Engineer: The target is an Smr/MutS family protein from Eubacteriales, possibly a single domain of it.

Its sequence: MELDLHGKNLFQARTAVMSALARATAADYRLRIIHGHKQGSAIRDMVRSEFKNHPRVIRMESSPNPGQTIFVLREYA

The starting antibody Fv: VH: EVQLLESGGGLVQPGGSLRLSCAASGLTVRNYGMTWVRQAPGKGLEWVSGIAPGSSRTYYADSVKGRFTISRDNSKNTLYLQMNSLRAEDTAVYYCAKVPHPDDLRSYWGQGTLVTVSS VL: DIQMTQSPSSLSASVGDRVTITCRSSQGVNDALAWYQQKPEKAPQSLIYAADKLESGVPSRFSGSGSGTDFTLTISNLQPEDFATYYCQQDLKIPFTFGGGTKVEIK

The predicted pose of the binder on its target:
Amino acid sequence: MELDLHGKNLFQARTAVMSALARATAADYRLRIIHGHKQGSAIRDMVRSEFKNHPRVIRMESSPNPGQTIFVLREYA
Amino acid sequence: EVQLLESGGGLVQPGGSLRLSCAASGLTVRNYGMTWVRQAPGKGLEWVSGIAPGSSRTYYADSVKGRFTISRDNSKNTLYLQMNSLRAEDTAVYYCAKVPHPDDLRSYWGQGTLVTVSS
Amino acid sequence: DIQMTQSPSSLSASVGDRVTITCRSSQGVNDALAWYQQKPEKAPQSLIYAADKLESGVPSRFSGSGSGTDFTLTISNLQPEDFATYYCQQDLKIPFTFGGGTKVEIK
Repeated sequence: MELDLHGKNLFQARTAVMSALARATAADYRLRIIHGHKQGSAIRDMVRSEFKNHPRVIRMESSPNPGQTIFVLREYA
Repeated sequence: EVQLLESGGGLVQPGGSLRLSCAASGLTVRNYGMTWVRQAPGKGLEWVSGIAPGSSRTYYADSVKGRFTISRDNSKNTLYLQMNSLRAEDTAVYYCAKVPHPDDLRSYWGQGTLVTVSS
Repeated sequence: DIQMTQSPSSLSASVGDRVTITCRSSQGVNDALAWYQQKPEKAPQSLIYAADKLESGVPSRFSGSGSGTDFTLTISNLQPEDFATYYCQQDLKIPFTFGGGTKVEIK
């Protein structure tokens, strides 16, 4: 599952992440959040701080791309 | 048709070692999470160990951590469980299984191989 | 670890009955919940995956329901071949723990 947050403000981005987590199914093992850095780090910081303890997020994984954050929703093995 | 076939079980003394094998056909073991599950005589099912798709990332139940090692040989399409320092409580039928994956949420099980740890 | 509590541990039923088996997780597991049937001296067989999806070849008298923490396996019109032990398993988070099992016996 991918979620592109480009062009959203903080409120819109938060709402979109909440909605994506609510829609995730058994087939959704990862949520890849594309937030970029064109608008500073505000969206990235919100995503990483506000959702790290969300019930559907097992952990966050590192991405080589600093414009992305990965939520682990289900473990492979 | 997916088939998983375990082998390598037998009678072993406490402190001994065994290596279990799970030969797969109809699926490529590298592409899926693979696990070992055991069932002691007259008891329920216990997850023992898992190995993630594509990577060498491995996981173990606390009861076997440090004694058992899961691995796979992609060229032979085979999963392994190396069991060291065996104890009487390790006596069980051992099953290999393919666990759910985004491309296929179904699981597949082998028929099991019996391991008996007794003096 | 996520604890899976299955009830009842056993039940007796007659052919034609409707039986219900419950499974409760200590934490939310979304719909990452499987049901298995095991006959004596046989490997477990997958019945239900993703809480409510029937495995290929499983009769429609089997159904799964629930999400989050409370799950149910229902067998309508129980048949002689359905007398077996049933297990639930969560497959969201390692370790992928099992319920204690429910033995369904002929009355």

Where is the site?

Analyst: Mostly on target loops: Ala26, Ala27, Tyr29, Arg56 and the tail from Leu73 to Ala77, plus strand residues Ile58 and Arg59. Numbering is sequential along each chain, and antibody residues are labelled heavy or light. All structures and binding changes here are computed, not measured.

Engineer: Heavy Tyr59 in CDR-H2 rests against target Ala77. With Y59K, would you call the result a stronger or weaker binder?

Analyst: Stronger, by prediction, so it becomes the parent. Lysine only grazes Ala77. Its charge may suit the acidic end of the target chain, though the contacts don't establish that.

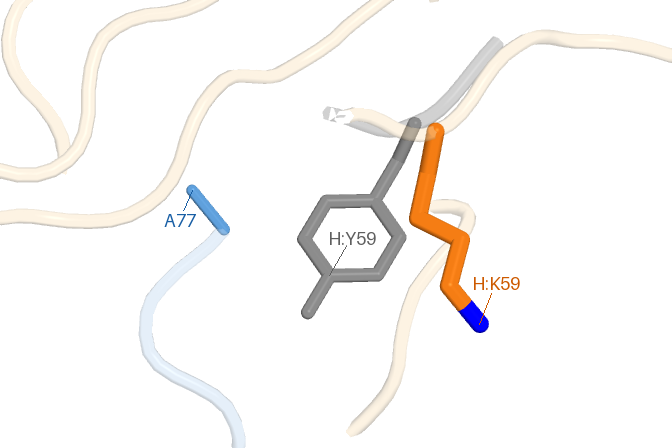
Heavy Y59K beside target Ala77, with the old side chain gray, the new one orange and target residues blue. In every panel, a dashed line is a polar contact in that particular model; only those that persist from model to model count as bonds in the text.

Engineer: Heavy Pro100 in CDR-H3 hydrogen-bonds through its backbone to target Tyr29. Could P100V give a tighter hold?

Analyst: No, a far looser predicted hold, with no reliable pose. Proline's ring probably keeps the loop shaped for that bond.

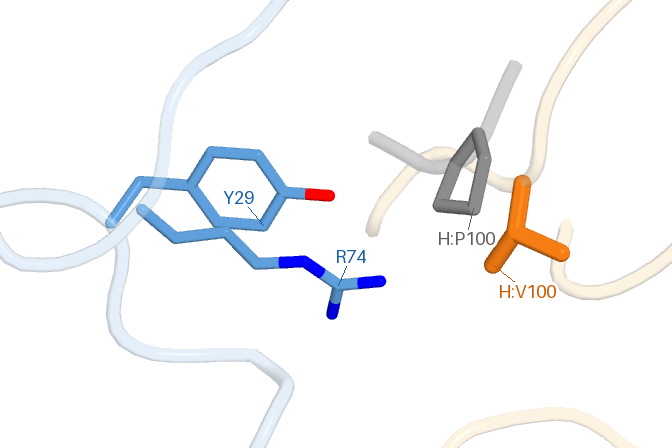
Heavy P100V, laid onto the parent's pose, with target Tyr29 and Arg74.

Engineer: Heavy Pro102 lies against target Tyr29 and Tyr76, and heavy Leu105 against Ala26 and Ala27. True or false: P102F+L105Y would boost affinity.

Analyst: False; predicted affinity falls sharply, and the antibody's placement becomes uncertain. The aromatic rings may overcrowd CDR-H3, but neither mutation can be blamed alone.

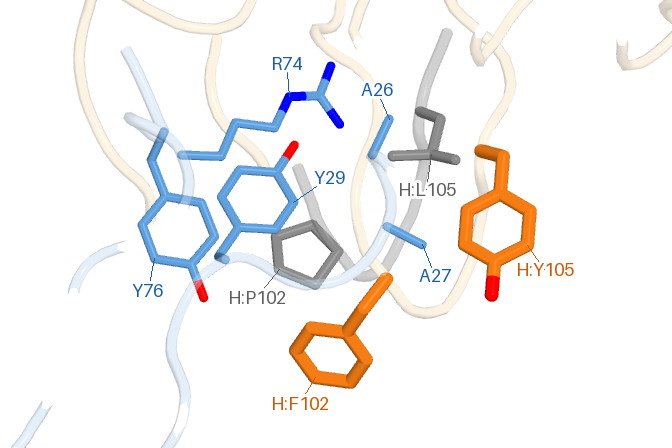
Heavy P102F+L105Y with target Ala26, Ala27, Tyr29, Arg74 and Tyr76.

Engineer: Heavy Ile51 in CDR-H2 hardly reaches target Ala77. Do you estimate that I51V strengthens, weakens or preserves binding?

Analyst: Preserves it, by this prediction, and the parent stays. Valine is equally peripheral, so the missing carbon probably matters little.

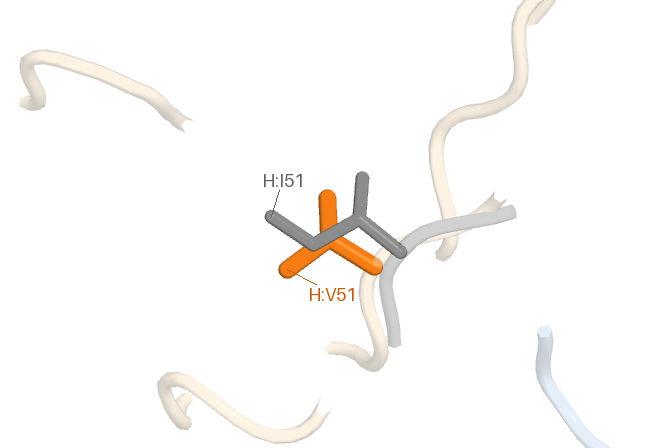
Heavy I51V, with no target residue near enough to draw.

Engineer: Light Ala50 in CDR-L2 grazes target Ala26. Light Ile94 in CDR-L3 meets Ala77 and hydrogen-bonds through its backbone to Glu75. Judge A50W+I94H: does binding drop?

Analyst: Yes, it is predicted to drop steeply. Tryptophan covers target Ala26, Ala27, Tyr29 and Arg74, while histidine touches Glu75 and Ala77 and bonds to the latter's backbone. But heavy Leu105 loses both alanines, and heavy His101 its bond to Tyr29. The added bulk may displace CDR-H3.

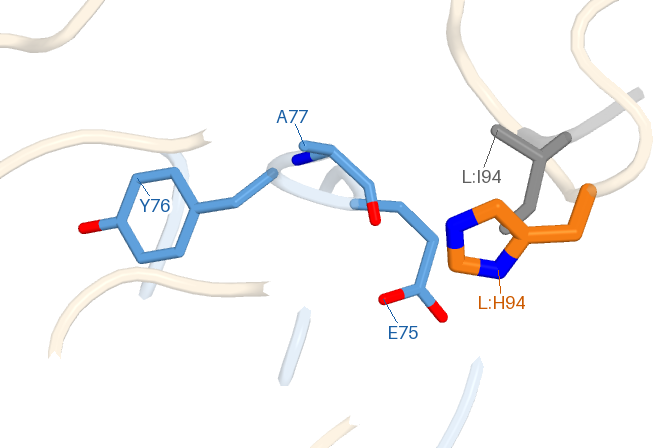
Light I94H with target Glu75, Tyr76 and Ala77.

Engineer: Heavy Ala52 skims target Ala77, and light Ala32 in CDR-L1 sits against Arg74. Heavy A52S + light A32G would impair recognition. True?

Analyst: True, modelled recognition suffers. Serine stays marginal and glycine scarcely reaches Arg74, although light Asp31 gains a bond to target Ala26's backbone. Losing the methyl against Arg74 may hurt, but the mutations aren't separated.

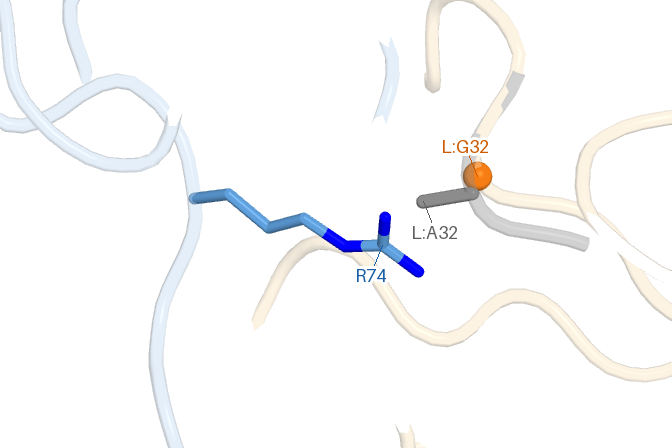
Light A32G with target Arg74.

Engineer: Light Lys93 in CDR-L3 leans on target Ile58. Would K93N make a stronger or weaker binder?

Analyst: Neither; the prediction is comparable, so lysine stays. Asparagine still meets Ile58, suggesting the charge is dispensable. Target Glu75 gains a salt bridge with heavy Arg57 but loses its bond to light Ile94.

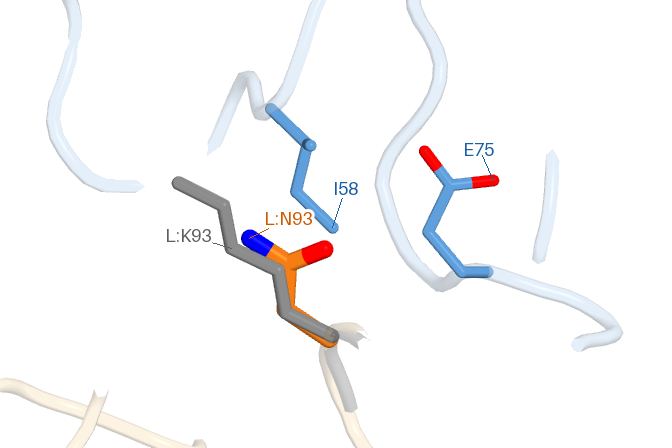
Light K93N with target Ile58 and Glu75.

Engineer: Heavy Val99 in CDR-H3 just brushes target Tyr76 and Ala77. Could V99A tighten the hold?

Analyst: Yes, the modelled hold is tighter, making this the parent. Alanine skims Ala77, heavy Arg57 gains a bond to Tyr76's backbone, and light Phe96 loses its packing against Tyr76. A smaller side chain may let the target's tail settle differently.

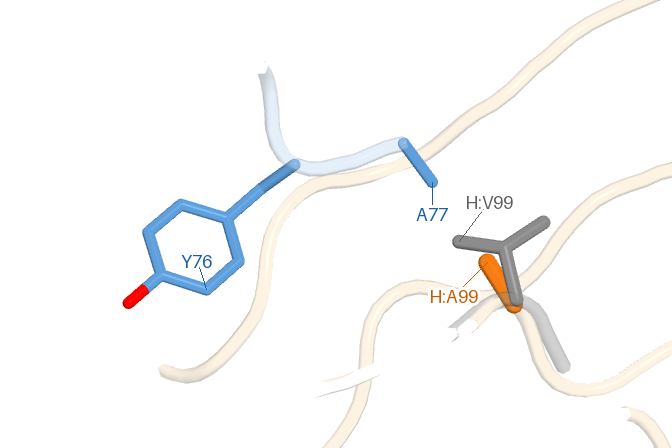
Heavy V99A with target Tyr76 and Ala77.

Engineer: Light Phe96 in CDR-L3 presses on target Ala77. True or false: F96E would raise affinity.

Analyst: False; expected affinity goes down. Glutamate hardly meets Ala77, and light Ile94 loses its bond to target Glu75. A carboxylate is probably a poor substitute for the ring's nonpolar surface.

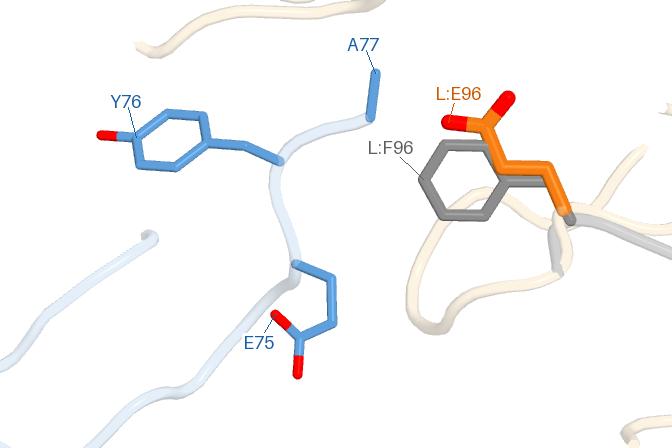
Light F96E with target Glu75, Tyr76 and Ala77.

Engineer: Light Asp91 holds target Arg74 by a salt bridge and a backbone hydrogen bond. Light Leu92 touches Ile58 and Arg74 and pairs backbones with Glu75. Does D91E+L92R strengthen, weaken or preserve binding?

Analyst: Preserves it, as computed, and the parent is unchanged. Those contacts all survive. The new arginine also lies against target Arg56 and bonds to the backbones of Pro55, Arg56 and Leu73. The cost of immobilizing and desolvating longer side chains may cancel that gain.

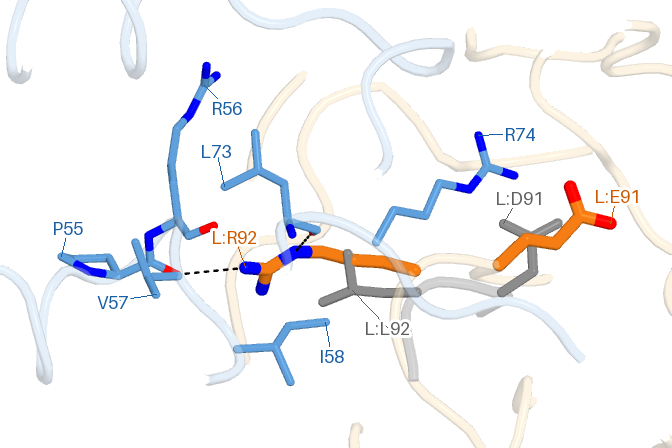
Light D91E+L92R with target Pro55, Arg56, Ile58, Leu73 and Arg74.

Engineer: Heavy Leu105 covers target Ala26 and Ala27. Judge the L105V variant: does binding drop?

Analyst: Yes, predicted binding drops a long way. Valine makes no lasting contact, and heavy Arg57 loses its bonds to the backbones of target Tyr76 and Ala77. Though hydrophobic, valine seems too short.

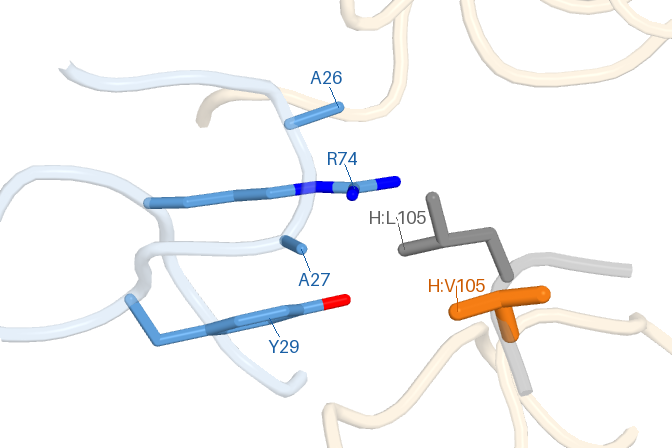
Heavy L105V with target Ala26, Ala27, Tyr29 and Arg74.

Engineer: Heavy Gly33 in CDR-H1 lies just within reach of target Ala77. G33I would impair recognition. True?

Analyst: True, severely in the prediction, and no dependable pose emerges. There is probably no room for a branched side chain beside the tail.

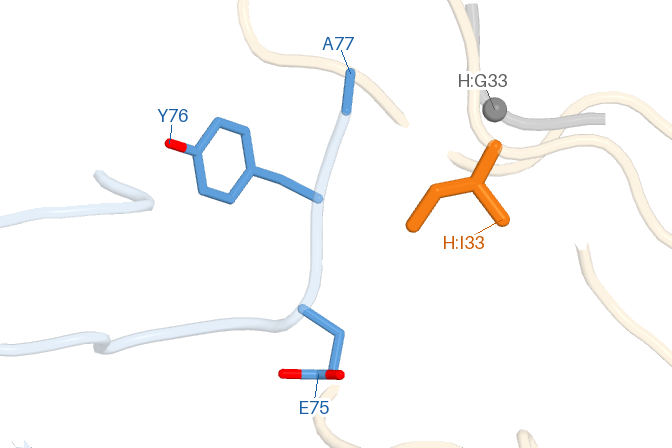
Heavy G33I with target Glu75, Tyr76 and Ala77.

Engineer: Back to heavy Leu105, over target Ala26 and Ala27. Would L105S give a stronger or weaker binder?

Analyst: Weaker, as modelled. Serine finds no stable contact, and heavy Arg57 and His101 lose hydrogen bonds. Light Asn30 and Asp31 gain bonds to target Arg56 and Ala26, respectively, perhaps softening the loss of nonpolar packing.

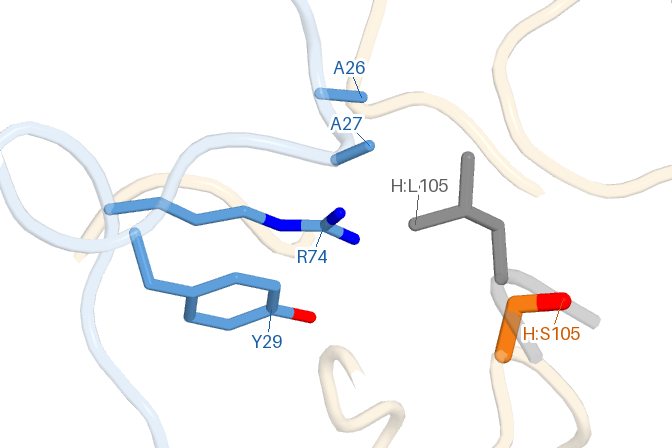
Heavy L105S with target Ala26, Ala27, Tyr29 and Arg74.

Engineer: Light Asp31 rests on target Ala26, while light Ile94 touches Ala77 and bonds to Glu75. Could D31S+I94P give a tighter hold?

Analyst: Yes, a tighter hold is predicted, and this becomes the parent. Serine only skims Ala26. Proline fits against Glu75 and Ala77 without the backbone bond, and heavy Arg57 loses its bonds to the tail's backbone. Proline may usefully stiffen CDR-L3, but either mutation could be responsible.

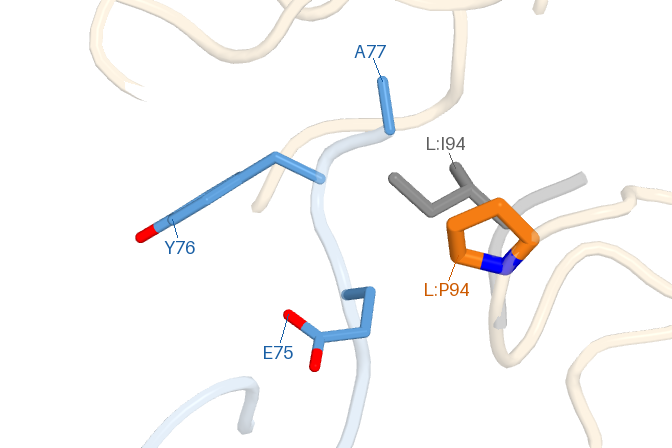
Light I94P with target Glu75, Tyr76 and Ala77.

Engineer: Heavy Pro53 in CDR-H2 meets target Tyr76, and heavy Leu105 still covers Ala26 and Ala27. True or false: P53L+L105S would boost affinity.

Analyst: False; computed affinity plunges. The new leucine keeps contact with Tyr76, but serine leaves the alanines. L105S is unfavorable alone in the earlier parent, so it probably contributes.

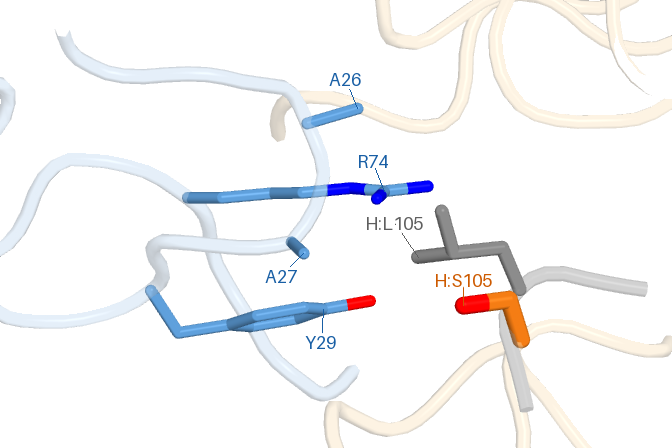
Heavy L105S with target Ala26, Ala27, Tyr29 and Arg74.

Engineer: Light Ala50 brushes target Ala26, and light Lys93 lies along Ile58 and Glu75. What is your estimate for A50F+K93V: does it strengthen, weaken or preserve binding?

Analyst: Weakens, by this prediction. Valine keeps both contacts, and phenylalanine reaches target Thr25, Ala26 and Arg74. However, heavy His101 loses its bond to Tyr29, light Asn30 its packing against Arg56, and light Ala32 its packing against Arg74. Bulk at light 50 may again disturb its neighbors, though no variant isolates it.

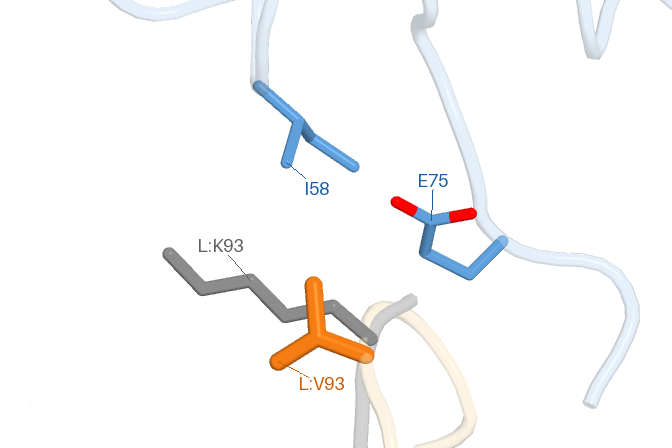
Light K93V with target Ile58 and Glu75.

Engineer: Which design comes out best?

Analyst: The one carrying heavy Y59K+V99A and light D31S+I94P. Its predicted binding is far better than the starting design's, and its interface is confidently modelled.

Its sequence: VH: EVQLLESGGGLVQPGGSLRLSCAASGLTVRNYGMTWVRQAPGKGLEWVSGIAPGSSRTKYADSVKGRFTISRDNSKNTLYLQMNSLRAEDTAVYYCAKAPHPDDLRSYWGQGTLVTVSS VL: DIQMTQSPSSLSASVGDRVTITCRSSQGVNSALAWYQQKPEKAPQSLIYAADKLESGVPSRFSGSGSGTDFTLTISNLQPEDFATYYCQQDLKPPFTFGGGTKVEIK

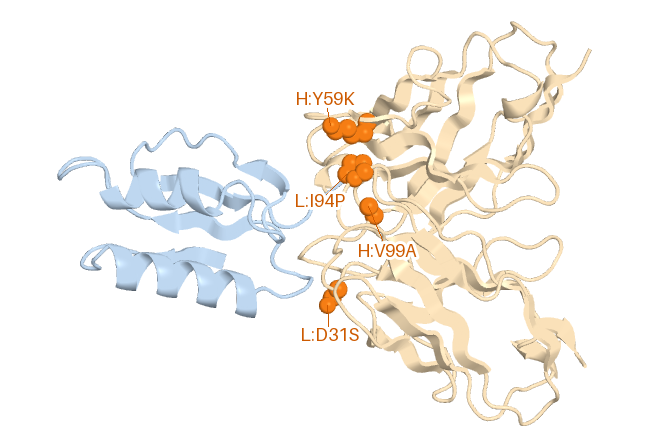
The final complex, with the target pale blue, the binder pale orange and side chains that differ from the start as orange spheres.

Engineer: What does this target want from a binder?

Analyst: The predictions favor a CDR-H3 that keeps heavy Pro100, His101 and Pro102 at target Tyr29 and Tyr76, with heavy Leu105 providing nonpolar reach to Ala26 and Ala27. Along the target's tail, they favor an acidic residue at light 91 for Arg74, backbone pairing between light 92 and Glu75, and the light Phe96 ring against Ala77. They also prefer lysine at heavy 59, small residues at heavy 33 and 99, and light Ser31 and Pro94 as a pair.

They argue against shortening heavy Leu105, putting valine at heavy 100 or an acid at light 96 and, less certainly, placing aromatics at light 50 or heavy 102 and 105. Extra contacts alone are not expected to help, especially when they displace existing ones.